The binder covers one face of a GNAT-family acetyltransferase from Georgenia: a helix rich in alanine, with charged side chains along its length, and the loops beside it. It is a nanobody, and all three of its binding loops, CDR1, CDR2 and CDR3, reach this surface. Every structure and binding effect described here is a computational prediction, not a measurement.

The target: MTSESSTRAPGRPVRLIEGQAASERAARALAAYFAELDQRFEGGFEQDLLERVPPEEVTPPHGDFLLVTELGTGKVLGCGGVRVLDEGTVELRRMWLVPDVRGQGLGRFLLRALENRARALGGRRVVLSLNRALTEARALYESAGYEPVDAFEENPYVDLFLGKEL

The starting nanobody: EVQLAESGGGLVEPGGSLRLSCAASGRVSSIIRLGWGRQAPGKQRELVATITVLGSTNYVDSVKGRFTISRDNAKNTVYLQMNSLKPEDTAVYYCNARHLVNDYYIGDSWGQGTQVTVSS

Residues are numbered sequentially along each chain, without an antibody numbering scheme. A script chooses the changes, always in the binder, and each step is built on and compared with the best design so far.

## Step 1: I31F

Would I31F leave binding unaffected? No, predicted binding drops sharply. Ile31 in CDR1 only grazes the target's Ala31, and with phenylalanine there is no reliable model of the complex. So slight a contact does little to explain the loss.

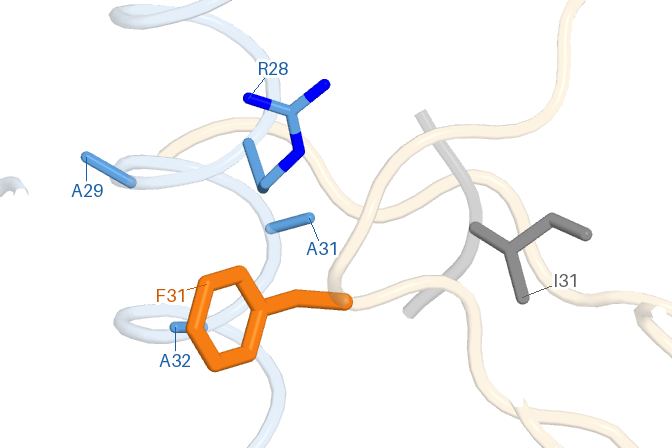
I31F laid onto the earlier pose near target Arg28, Ala31 and Ala32, with the old side chain gray, the new one orange and the target blue. Here and below, any dashes link polar atoms that lie close in one sampled model; the text follows the consensus of the predictions, so the two can differ.

## Step 2: I32Y

What does I32Y do to binding? A large reduction is predicted. Ile32 in CDR1 nestles against the target's Ala31, Phe34 and Ala35, while the tyrosine variant finds no convincing placement. A long ring with a polar tip probably fits this hydrophobic patch poorly.

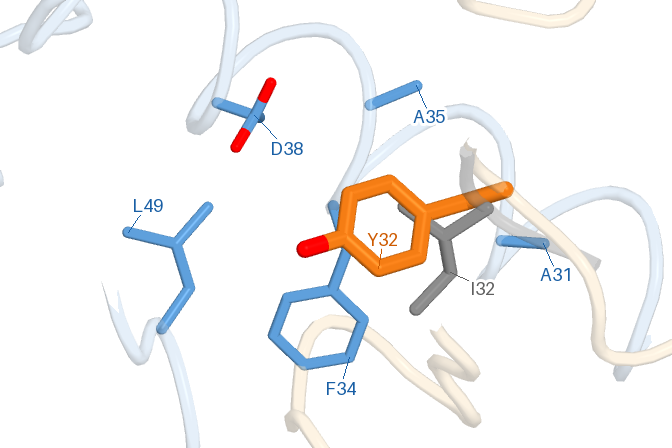
I32Y laid onto the earlier pose, by target Ala31, Phe34 and Ala35.

## Step 3: T52M and Y104W

Are T52M and Y104W expected to increase affinity? No, a large decrease is expected. Thr52 in CDR2 hydrogen-bonds to the target's Gln39, and Tyr104 in CDR3 to the backbone of its Ala21. Both replacements are bigger and lack the hydroxyl, but without a trustworthy modelled complex neither can be singled out.

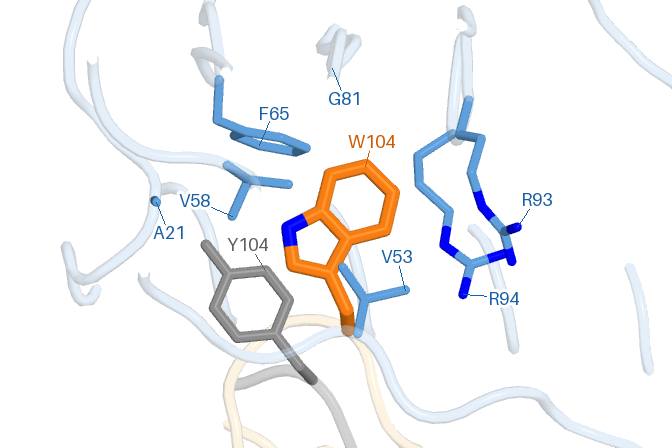
Y104W near target Ala21, Val53 and Val58.

## Step 4: S56G

Tighter or looser binding after S56G? Tighter, by prediction. Ser56 in CDR2 rests against the target's Gln39, whereas glycine hydrogen-bonds to it through the backbone. Glycine's flexibility may let the loop turn to meet the amide. The change is carried forward.

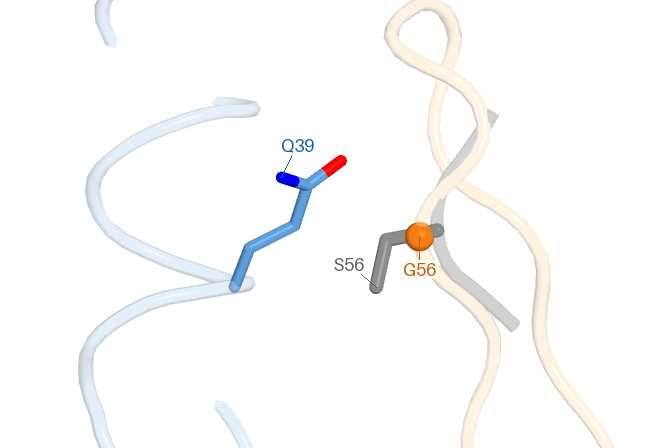
S56G beside target Gln39.

## Step 5: R33H and Y104L

Would binding be indifferent to R33H with Y104L? No, it is predicted to fall steeply. Arg33 in CDR1 forms a salt bridge with the target's Asp38, and Tyr104 now lies against its Pro54 and Pro55. The variant cannot be placed with confidence. Histidine, short and mostly neutral, is a poor substitute in a salt bridge, though either change could be responsible.

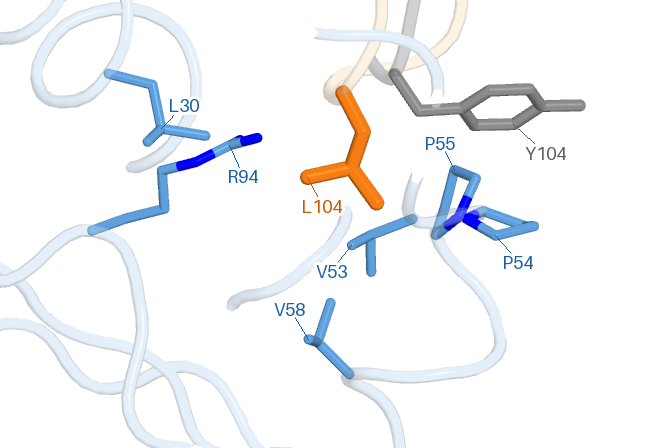
Y104L near target Pro54 and Pro55.

## Step 6: S29L

How does binding respond to S29L? With a predicted reduction. Ser29 in CDR1 hydrogen-bonds to the target's Glu24; leucine cannot, and merely brushes the helix. The salt bridge from the binder's Arg27 to Glu24 also disappears, suggesting that this acid prefers polar company.

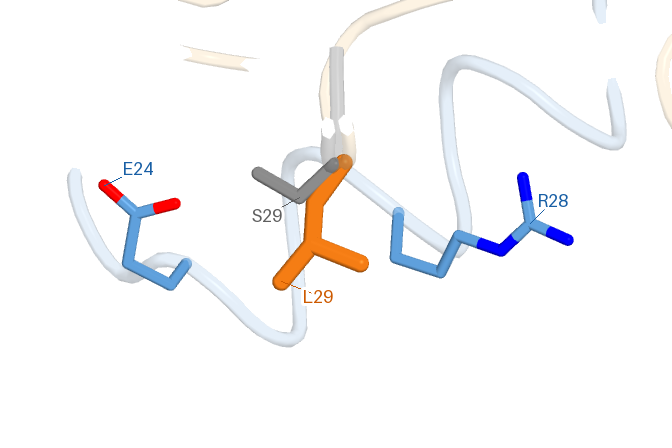
S29L beside target Glu24 and Arg28.

## Step 7: D103N

Should D103N raise affinity? Yes, an increase is expected. Asp103 in CDR3 makes only glancing contacts. Asparagine hydrogen-bonds to the backbone of the target's Ala21 and Ser23 and settles against its Ala22 and Ala27. The amide is about the same size but neutral and able to donate hydrogen bonds, which likely suits this loop. The change is kept.

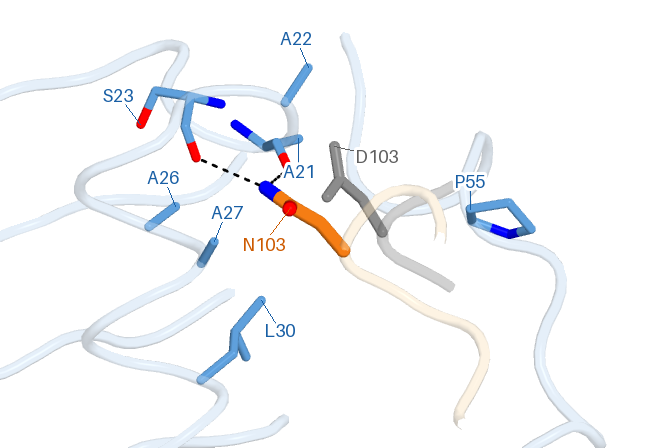
D103N among target Ala21, Ala22, Ser23 and Ala27.

## Step 8: S30N and I106V

Do S30N and I106V tighten or loosen binding? They loosen it in the model. Position 30 in CDR1 skims the helix either way. Ile106 in CDR3 contacts the target's Phe34, Gln47 and Leu50, with a backbone hydrogen bond to Gln47, while valine keeps only Leu50. The shorter side chain is the likelier cause, though it is not tested alone.

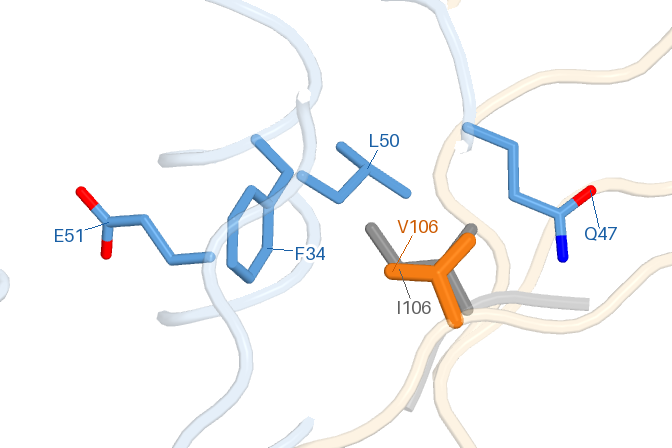
I106V near target Phe34, Gln47 and Leu50.

## Step 9: Y104S

Is it true that Y104S leaves binding as it is? No, a large drop is predicted. Tyr104 hydrogen-bonds to the backbone of the target's Ala21 and leans on its Pro55 and Val58. Serine has far less reach, and in this design no dependable complex emerges.

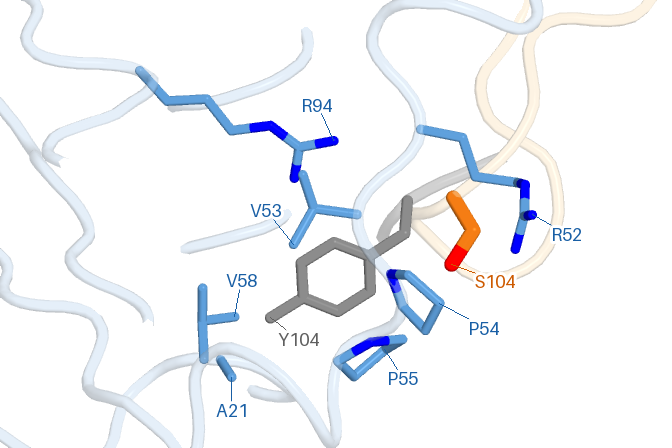
Y104S near target Ala21, Pro55 and Val58.

## Step 10: T52N and Y104S

What comes of T52N together with Y104S? A predicted improvement. Like threonine, Asn52 touches the target's Ala35 and hydrogen-bonds to its Gln39, though it no longer packs against either Asp38 or Gln39. Ser104 trades tyrosine's contacts for packing on the target's Pro54 and hydrogen bonds from its own backbone to the target's Val53 backbone and Arg94.

Elsewhere, the binder's Arg98 gains a salt bridge to target Asp38 and its Val53 meets target Ala32, while Gly56 loses its hydrogen bond. Since Y104S alone fares so badly, its effect appears to depend on position 52, perhaps through a shift in how the nanobody sits. Both changes are carried forward.

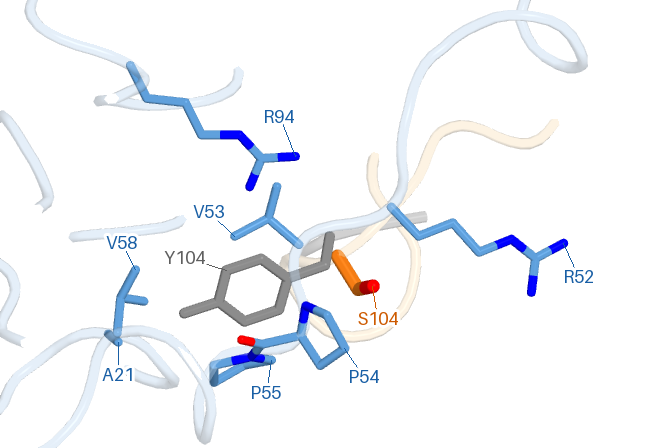
Y104S near target Val53, Pro54 and Arg94.

## Step 11: L54R

Is L54R expected to strengthen binding? No, it is expected to weaken it greatly. Leu54 in CDR2 lies against the target's Ala35 and Glu36. Arginine might seem a natural partner for that acid, yet it yields no credible complex. Leucine's compact hydrophobic shape may matter more.

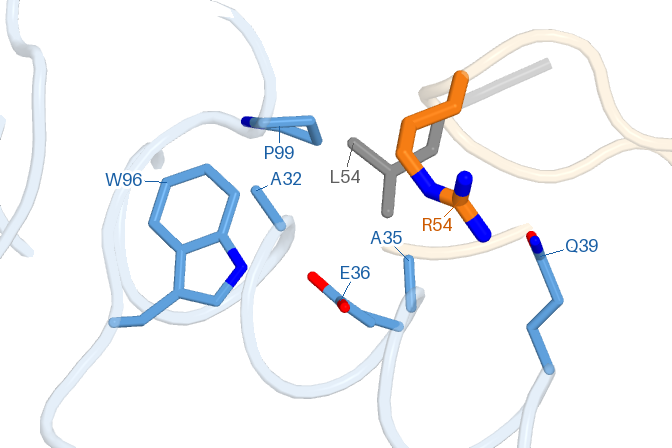
L54R laid onto the earlier pose, by target Ala35 and Glu36.

## Step 12: S30L and R98K

Tighter or looser after S30L and R98K? Neither, really, in the prediction. Leu30 packs against the target's Ala27 and Arg28, where serine had little contact. In CDR3, Lys98 keeps arginine's hydrogen bond to target Gln47 but loses its links to Asp38 and the Phe45 backbone. Gains and losses may cancel, and neither change is kept.

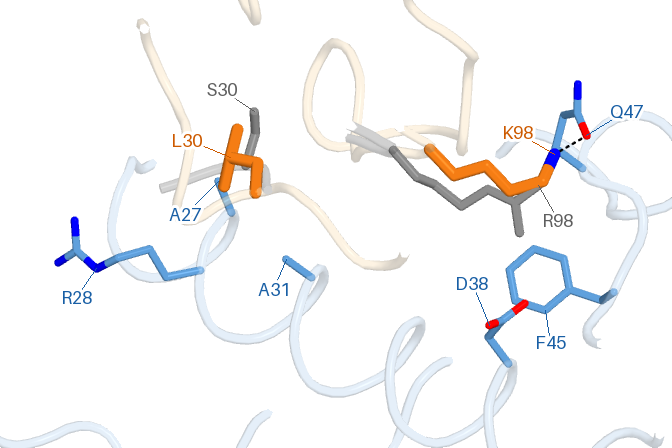
S30L and R98K with target Ala27, Arg28, Asp38 and Gln47.

## Step 13: N103F

Would N103F pass without affecting binding? No, modelled binding falls a long way. Phenylalanine packs widely, including against the target's Ala26, Leu30 and Pro55, but gives up asparagine's hydrogen bonds to the backbone of Ala21, Ala22 and Ser23. The binder's Ser104 also loses its bond to target Val53. Hydrophobic contact seems a poor exchange for these bonds.

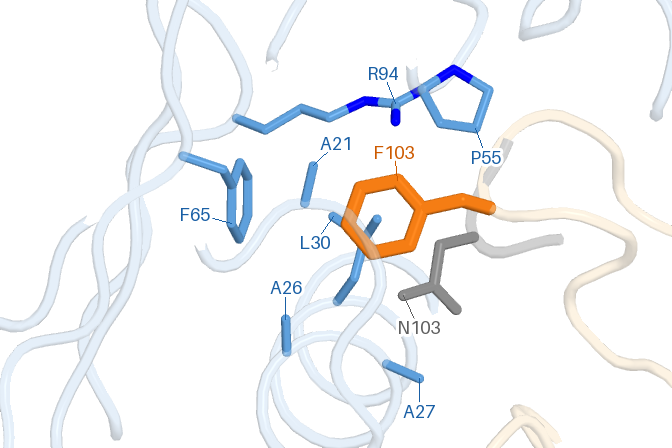
N103F among target Ala21, Ala26, Leu30 and Pro55.

## Step 14: L100F

What is the effect of L100F? A large predicted reduction. Leu100 in CDR3 sits among the target's Ala27, Leu30, Ala31 and Phe34, and with phenylalanine the binder's placement becomes uncertain. The hollow may be too tight for a rigid ring.

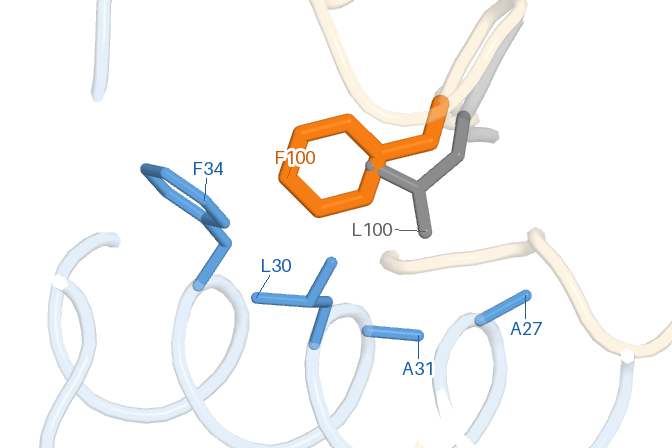
L100F among target Ala27, Leu30, Ala31 and Phe34.

## Step 15: V53F and S104D

Should V53F with S104D increase affinity? No, a large decrease is expected. The binder's Phe53 in CDR2 keeps valine's contact with target Ala32 and adds Arg28. Asp104 gains a salt bridge to target Arg52 but loses serine's backbone-to-backbone bond with target Val53 and the bond to Arg94. Those losses may contribute, but the contacts do not clearly explain so large a fall.

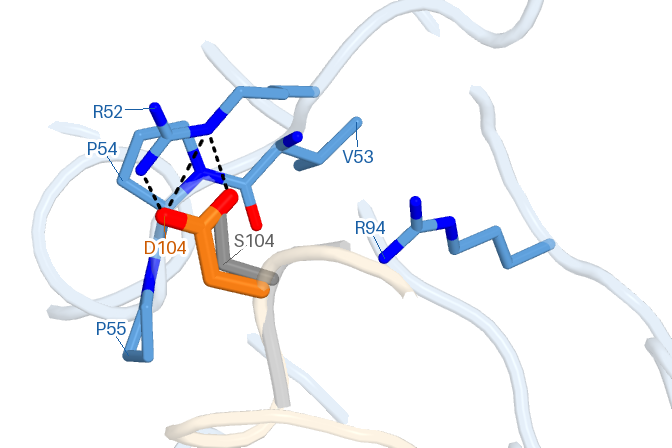
S104D near target Arg52, Val53 and Arg94.

## Step 16: S29K and N103E

Is binding tighter or looser with S29K and N103E? Much looser, as predicted, with no reliable complex. Ser29 hydrogen-bonds to the target's Glu24, and Asn103 to the backbone of its Ala21 to Ser23. Both become longer and charged. Glutamate cannot donate hydrogen bonds as asparagine does, though lysine may share the blame.

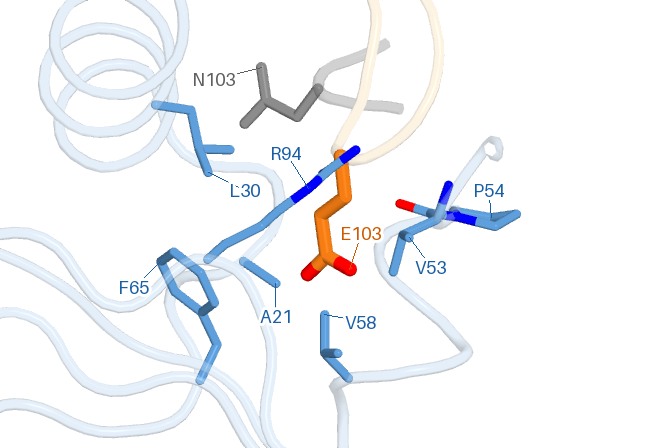
N103E laid onto the earlier pose, near target Ala21 and Leu30.

## Step 17: N52V and N103Y

Would N52V and N103Y leave binding unchanged? No, the prediction is a steep drop, and no convincing placement is found. Valine cannot make Asn52's side-chain hydrogen bond to target Gln39, and tyrosine puts a ring in place of the Asn103 amide. This fits the phenylalanine result, but the two changes cannot be separated.

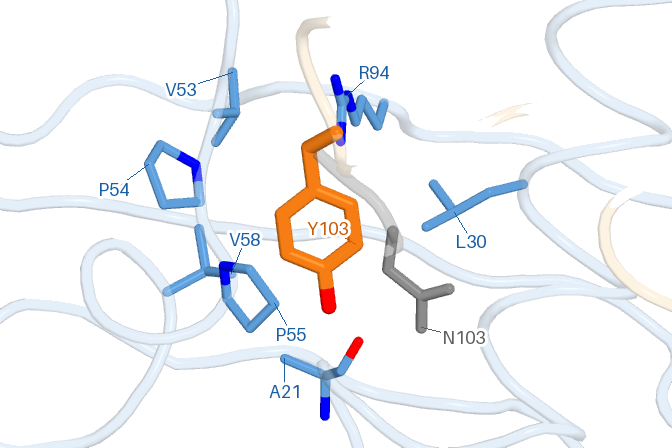
N103Y laid onto the earlier pose, near target Ala21, Leu30 and Pro55.

## Step 18: V53S

What happens to binding with V53S? A large reduction is predicted. The binder's Val53 rests on the target's Ala32, and the serine variant gives no dependable complex. Valine may supply a needed hydrophobic contact or help shape CDR2.

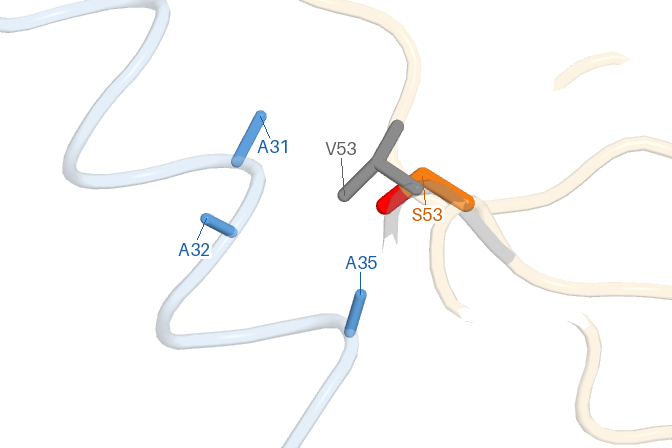
V53S near target Ala31, Ala32 and Ala35.

## What this target wants

The best design overall comes from step 10 and carries T52N, S56G, D103N and Y104S. Its interface is modelled with confidence, and it is predicted to bind far better than the start.

Its sequence: EVQLAESGGGLVEPGGSLRLSCAASGRVSSIIRLGWGRQAPGKQRELVATINVLGGTNYVDSVKGRFTISRDNAKNTVYLQMNSLKPEDTAVYYCNARHLVNNSYIGDSWGQGTQVTVSS

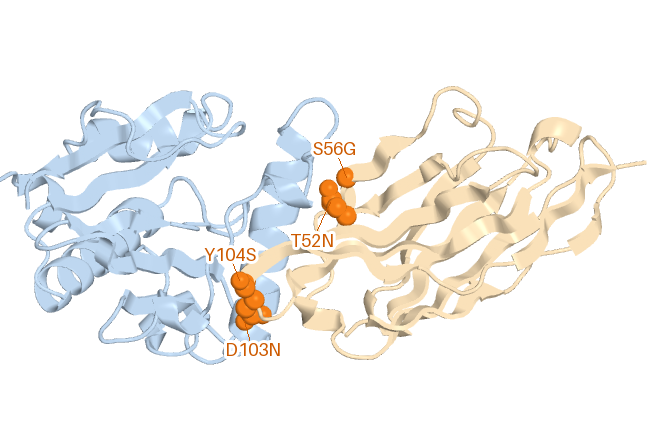
The final complex, with the target pale blue, the binder pale orange and the side chains that differ from the start as orange spheres.

The predictions favor medium-sized aliphatic side chains against the helix. The binder's Ile32, Val53, Leu54 and Leu100 cover its alanine-rich face, and Ile106 joins them at the target's Phe34.

Around this core, they favor matched polar partners: the binder's Arg27 and Ser29 for target Glu24, Arg33 and Arg98 for target Asp38, and Asn52 for target Gln39. At binder position 103 they prefer a small neutral amide that can bond to the target's backbone. Serine at 104 is favored only alongside Asn52, and glycine at 56 helps when introduced, although its hydrogen bond does not persist.

They argue against aromatic rings at binder positions 31, 32, 100 and 103, leucine at 29, serine at 53 and arginine at 54. An added salt bridge or broader packing does not ensure better predicted binding, especially when it displaces hydrogen bonds to the target's backbone.